Interviewer: The starting design is a 63-residue minibinder against a PH domain-containing protein from Chlorophyta.

Target: MLNSIFGTVRQAAGDTAYWEKPERCGWLMKQGEYIKTWRRRWFVLKDGKIFWFKFDRVTRDSEPRGVIDVGKCLSVKGAEETINKPHSFEIAMPGGSQFFIADEEKDKEDWINAVGRAIVRHSRSLLDHDVQDYQS

Starting design: MVRIVVFSKKTGWKVFPNKKEALKFFKKNGLNLKKFRKALRKGYAEFYSKKLGLVKIYPVLLQ

In silico complex, binder last:
Amino acid sequence: MLNSIFGTVRQAAGDTAYWEKPERCGWLMKQGEYIKTWRRRWFVLKDGKIFWFKFDRVTRDSEPRGVIDVGKCLSVKGAEETINKPHSFEIAMPGGSQFFIADEEKDKEDWINAVGRAIVRHSRSLLDHDVQDYQS
Amino acid sequence: MVRIVVFSKKTGWKVFPNKKEALKFFKKNGLNLKKFRKALRKGYAEFYSKKLGLVKIYPVLLQ
């Protein structure tokens, strides 16, 4: 049901203000999960989540078409050899992999590393814990 | 529980659910076990691998 899907995406978004000061945003081609068509979407990485939209004018009132919780990712790596597409990368999730194509090779590498750093940053690090302990 | 995030340019970012799975990856690829143990103790370590290049190790807490 449409209301059900809308409510699930909204809950997954939580309190994330995806319309303000994203860690990274830009156009990517994303492969559909069930029907493997490629669609150009505007992606926003913020607060350990990746959101995507039909248009790049994202406001508070924009509704994301989907969300990925970066904290649940199993890996992020290049995918050119896997799907035979230049500038492609993969985010592996417990339910299956998500595939993306960037416009340029540098853009691909920057996305991989932004997501990878978000995995670390939005997990509780032993290093972060140690730093806080010395201040206490 | 401690997750282990491992980065190298050749493997990308890999997330292991626990120490046991990360250790299997290290042994399978002949990676520096001394640095793995250092990362668990200090919260981070890195080393150069002829196979994978620069390897970075991030133990992180899930809960």

How does it sit?

Designer: All structures and binding effects here are computed, not measured. The binder's second strand pairs with a target strand, W13 and V15 making backbone hydrogen bonds to target V76 and L74. Side chains from its first, second and fourth strands meet a target helix that includes I112, V120 and S123.

Interviewer: In the fourth strand, V60 rests on target S123, while L61 touches R124 and L126 and shares a backbone hydrogen bond with R124. How would V60->I/L61->P change the interaction?

Designer: It is predicted to strengthen it, so this becomes the template, the design that edits build on. I60 reaches target V120 as well as S123. P61, lacking a backbone NH, gives up leucine's contacts and only grazes L127. Isoleucine's added reach may help, but this trial cannot separate the edits.

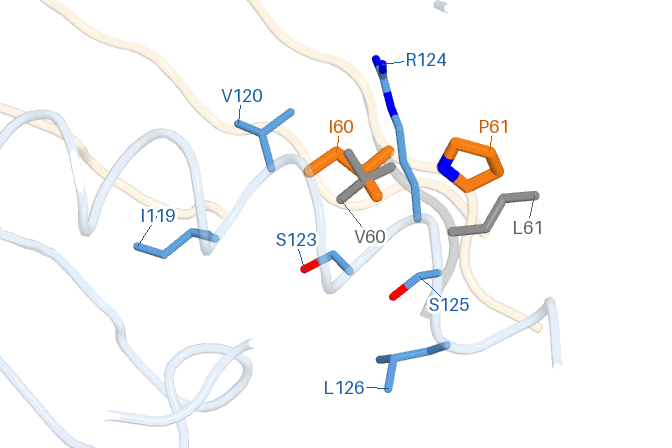
V60->I/L61->P near target V120, S123 and R124, with old side chains gray, new ones orange and target residues blue. Only one of the repeated predictions is pictured each time, with dashes for its possible hydrogen bonds; some don't hold up in repeat predictions, and the text doesn't count them.

Interviewer: V5, in the first strand, lies against target V120. What's the binding outcome of V5->I?

Designer: A predicted improvement, and it joins the template. I5 touches both I119 and V120, so its extra carbon probably fills out this hydrophobic patch. Binder I60 also gains target L127, though binder P59 loses a backbone hydrogen bond to R124.

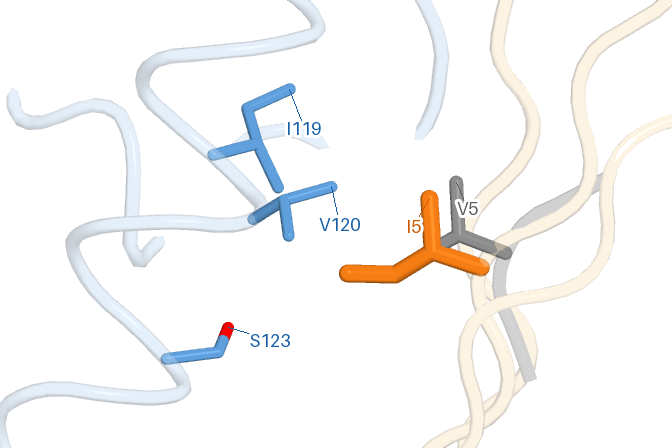
V5->I beside target I119, V120 and S123.

Interviewer: With I5 on target I119 and V120, does I5->T make the association less stable?

Designer: Yes, the modelled association is less stable, so I5 stays. T5 keeps only V120, and binder R3 loses its hydrogen bond to target S123. Threonine is probably too small and polar for the patch.

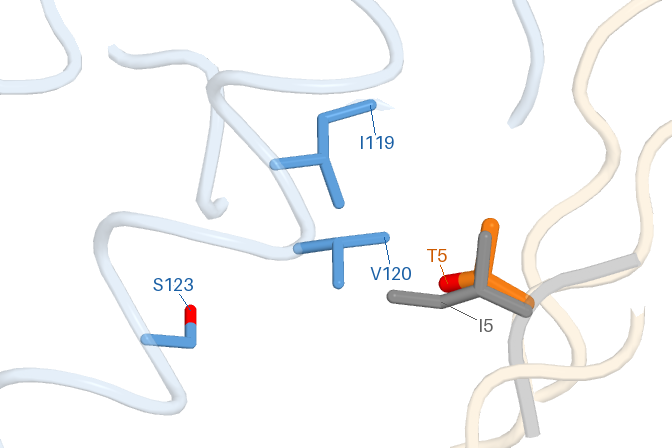
I5->T beside target I119, V120 and S123.

Interviewer: Besides pairing with target V76, W13 covers I112, G116 and R117 and hydrogen-bonds to N113. I60 meets S123, R124 and L127, and loop residue L62 brushes L127. How would W13->Q/I60->W/L62->T change the interaction?

Designer: It is predicted to weaken it greatly, and the template stands. No reliable pose emerges. Losing the broad ring over target G116 is a plausible cause, though crowding at position 60 could also contribute.

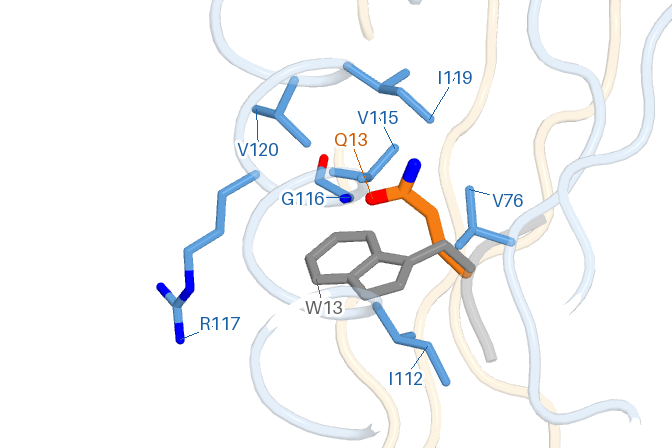
W13->Q laid onto the template's pose, near target I112, G116 and R117.

Interviewer: In the second strand, T11 grazes target K77, and G12 grazes V76 and K77. P61 now rests on L127. What's the outcome of T11->W/G12->W/P61->L?

Designer: A large reduction in predicted binding, so none is kept. The binder cannot be placed with confidence. Two bulky rings may be hard to fit beside the paired strands.

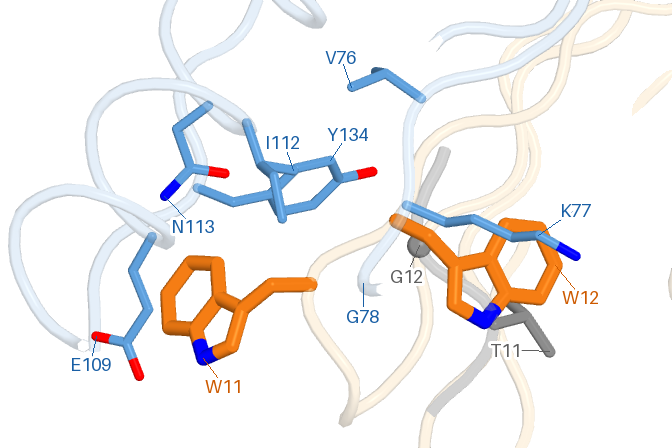
T11->W/G12->W near target V76, K77 and E109.

Interviewer: W13 lies across the target helix at G116, and P61 against L127. Does W13->S/P61->W make the association less stable?

Designer: Yes, far less stable by prediction, and the template is unchanged. There is no dependable pose to inspect. Serine cannot cover the surface that tryptophan does, which may explain it, but the edit at 61 could share the blame.

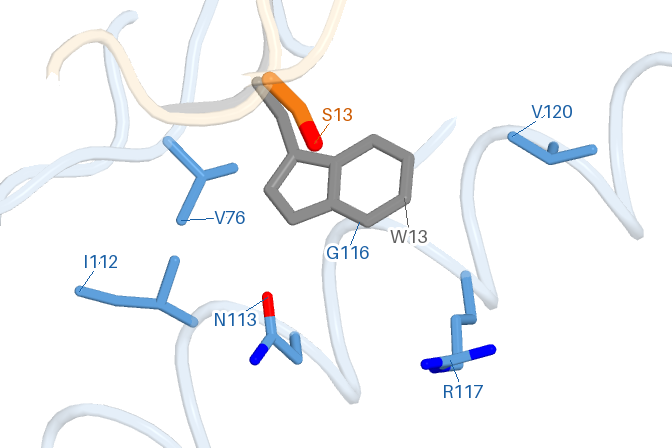
W13->S laid onto the template's pose, near target I112, N113 and G116.

Interviewer: V15 pairs with target L74 and nestles against L74 and I119, while L62 skims L127. How would V15->W/L62->M change the interaction?

Designer: It would be expected to weaken it sharply, so both are dropped. The binder's placement becomes uncertain. I suspect tryptophan is too large for the spot where the target's strand and helix meet.

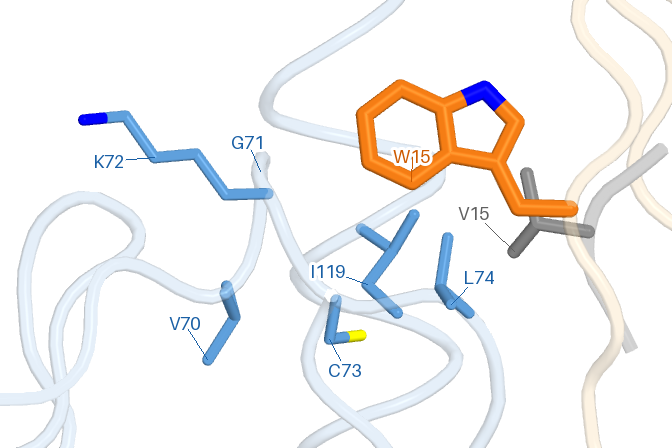
V15->W near target C73, L74 and I119.

Interviewer: P61 sits on target L127. What comes of P61->L alone?

Designer: A reduction in computed binding, so proline stays. Leucine hardly reaches L127, and binder R3 loses its bond to S123. Proline may hold this end of the strand in a useful shape. The drop is smaller than with T11->W/G12->W/P61->L, suggesting that the tryptophan pair adds harm there.

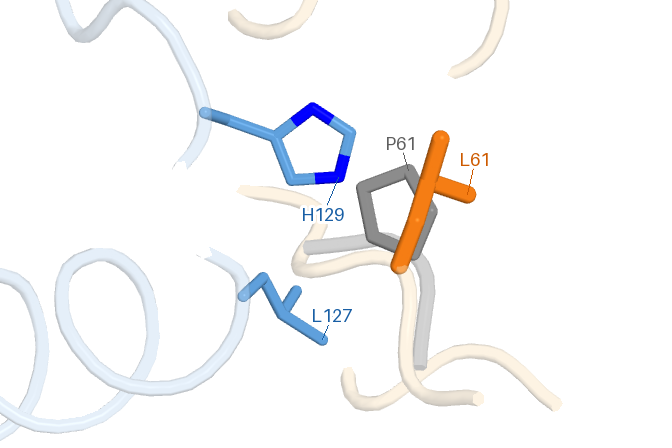
P61->L near target L127 and H129.

Interviewer: I5 contacts target I119 and V120, and L62 lightly touches L127. Does I5->H/L62->M destabilize the association?

Designer: Yes, severely in the prediction, and neither is kept. No trustworthy pose remains. Histidine's polar ring probably suits the hydrophobic patch poorly, consistent with threonine, although methionine's part is unresolved.

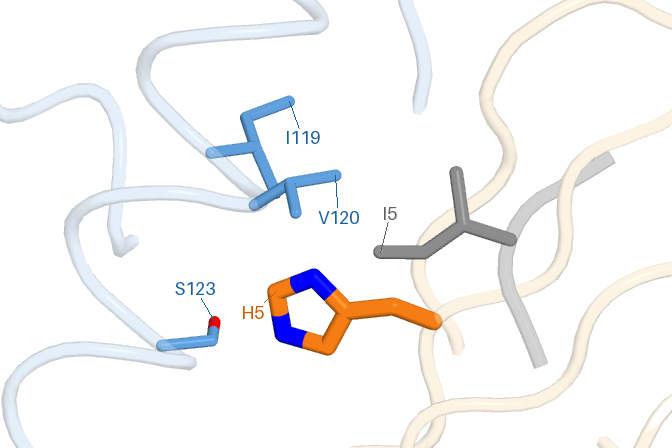
I5->H beside target I119, V120 and S123.

Interviewer: First-strand F7 grazes target N113, fourth-strand Y58 leans on V120, and I60 meets S123, R124 and L127. How would F7->M/Y58->W/I60->K change the interaction?

Designer: It is predicted to weaken it, so the template holds. The pose shifts, with M7 still grazing N113 and W58 still on V120. K60 trades isoleucine's packing for a hydrogen bond to the V120 backbone. That may be a poor exchange, even though binder W13 gains contacts, but no edit is isolated.

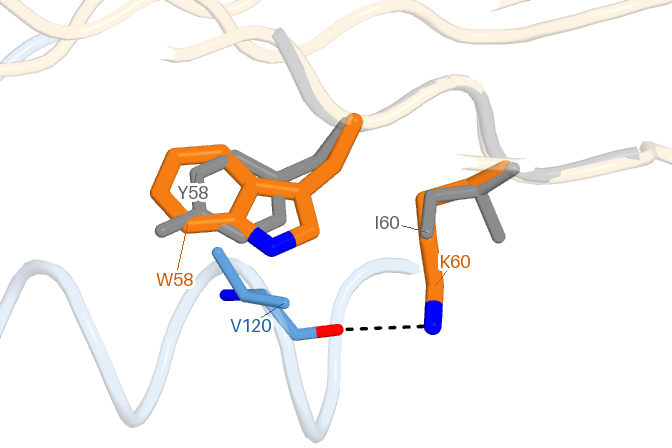
Y58->W/I60->K near target V120, with the old binder laid onto the new pose.

Interviewer: I5 and Y58 both touch target V120, and I5 also touches I119. What's the binding outcome of I5->H/Y58->I?

Designer: A large predicted reduction, so neither carries forward. The binder finds no convincing position. Both variants with H5 fare badly, which points toward histidine, though removing tyrosine's ring could also uncover V120.

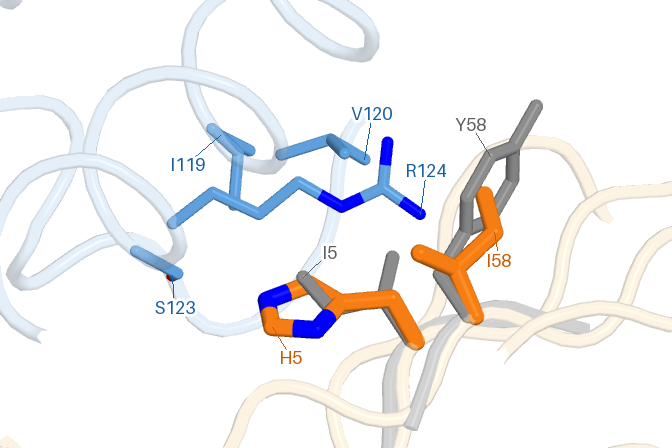
I5->H/Y58->I laid onto the template's pose, near target I119, V120 and S123.

Interviewer: First-strand R3 hydrogen-bonds to target S123 and the G71 backbone. F7 brushes N113, while W13 bonds to it and covers I112, G116 and R117. Does R3->L/F7->H/W13->F make the association less stable?

Designer: Yes, much less stable as modelled, and the template remains. L3 merely skims S123, and H7 skims N113. F13 keeps the backbone pairing and touches V76, I112 and G116, but loses R117 and the N113 bond. Leucine and phenylalanine side chains cannot donate hydrogen bonds, which may account for the loss.

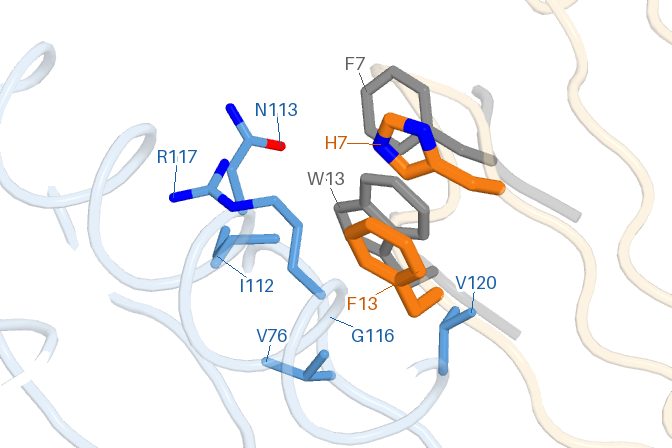
F7->H/W13->F near target V76, I112, N113 and G116.

Interviewer: R3 bonds to target G71 and S123, and G12 lies lightly against V76 and K77. How would R3->Y/G12->Y change the interaction?

Designer: It would greatly weaken predicted binding, so both are discarded. Y3 has no lasting contact, and Y12 rests on K77. The pose shifts, bringing binder T11 onto target E109 and I112 while I5 leaves I119 and V120. The new contacts apparently cannot replace the old ones.

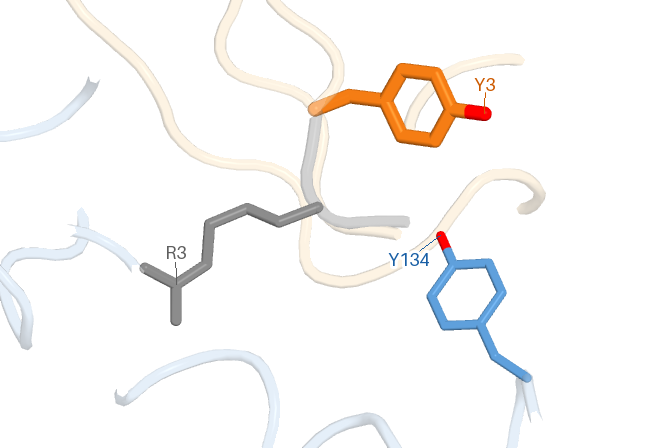
R3->Y with target Y134, the old binder laid onto the new pose.

Interviewer: First-strand I4 has no consistent target contact, F7 grazes target N113, and second-strand K14 grazes L74 and S75. What's the outcome of I4->V/F7->Y/K14->Q?

Designer: An improvement in predicted binding, making this the template. V4 and Y7 behave like their predecessors, and Q14 adds only a faint touch on K77. Binder W13 gains packing with N113 and V120 and a hydrogen bond to the I112 backbone, while binder R3 and G43 lose bonds to G71 and R124, respectively. Better seating of W13, or less positive charge near target K77, might explain it, but no single edit earns the credit.

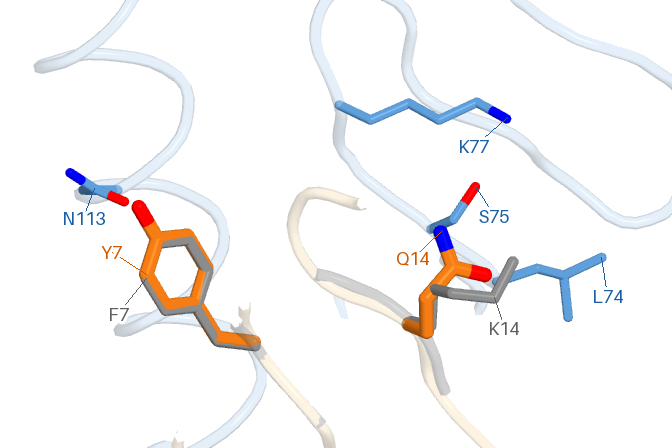
F7->Y/K14->Q near target L74, S75, K77 and N113.

Interviewer: Fourth-strand K56 sits near target R117, another positive charge. Does K56->E make the association less stable?

Designer: No, predicted stability is about the same, so K56 stays. Glutamate removes the like-charge pairing but forms no steady contact. Perhaps water screens these charges enough that they matter little.

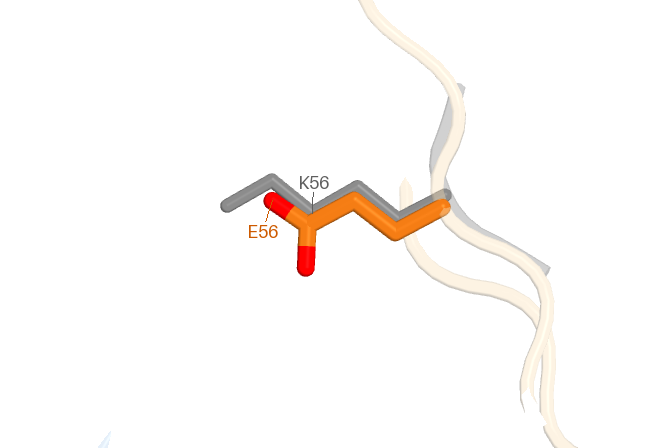
K56->E, with no target residue close enough to draw.

Interviewer: N29, in the binder's first helix, makes no regular target contact. How would N29->Y change the interaction?

Designer: It likely wouldn't change it, by prediction, and N29 stays. Y29 is also away from the target, which probably explains why. Binder W13 loses its packing on N113 without evident cost.

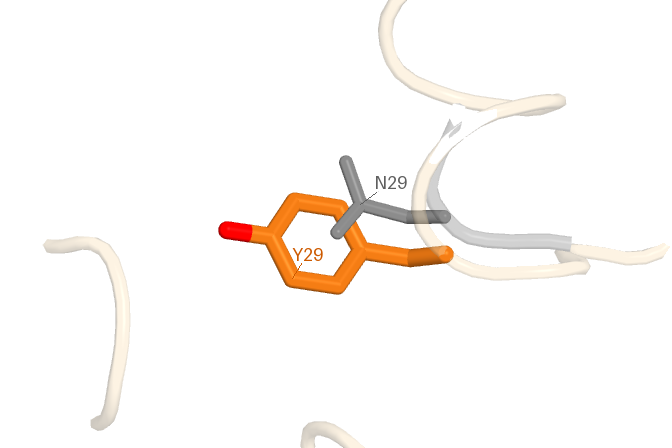
N29->Y, with no target residue within drawing range.

Interviewer: Which design comes out best overall?

Designer: The one carrying I4->V/V5->I/F7->Y/K14->Q/V60->I/L61->P. Its predicted binding is far better than the starting design's, with a confidently modelled interface.

Final design: MVRVIVYSKKTGWQVFPNKKEALKFFKKNGLNLKKFRKALRKGYAEFYSKKLGLVKIYPIPLQ

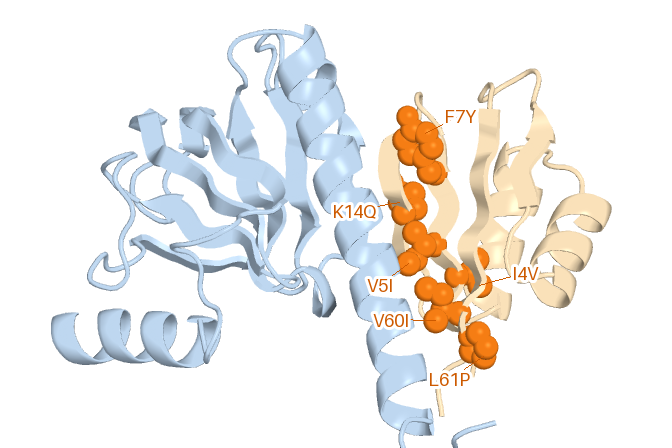
The final complex, target pale blue and binder pale orange, with side chains that differ from the start as orange spheres.

Interviewer: What does this target want from a binder?

Designer: The predictions favor a strand paired with target L74 and V76, carrying a compact valine at 15 and a tryptophan at 13 that both covers the helix and hydrogen-bonds to it. Along target I119 to R124, they favor hydrophobic packing from I5, Y58 and I60, with R3 bonding to S123. The clearest preferences are isoleucine over valine or threonine at 5, and proline over leucine at 61.

They argue against polar residues at 5 and, less certainly because those edits come in groups, against smaller residues at 13, bulky rings at 11, 12 or 15, lysine or tryptophan at 60, and losing R3.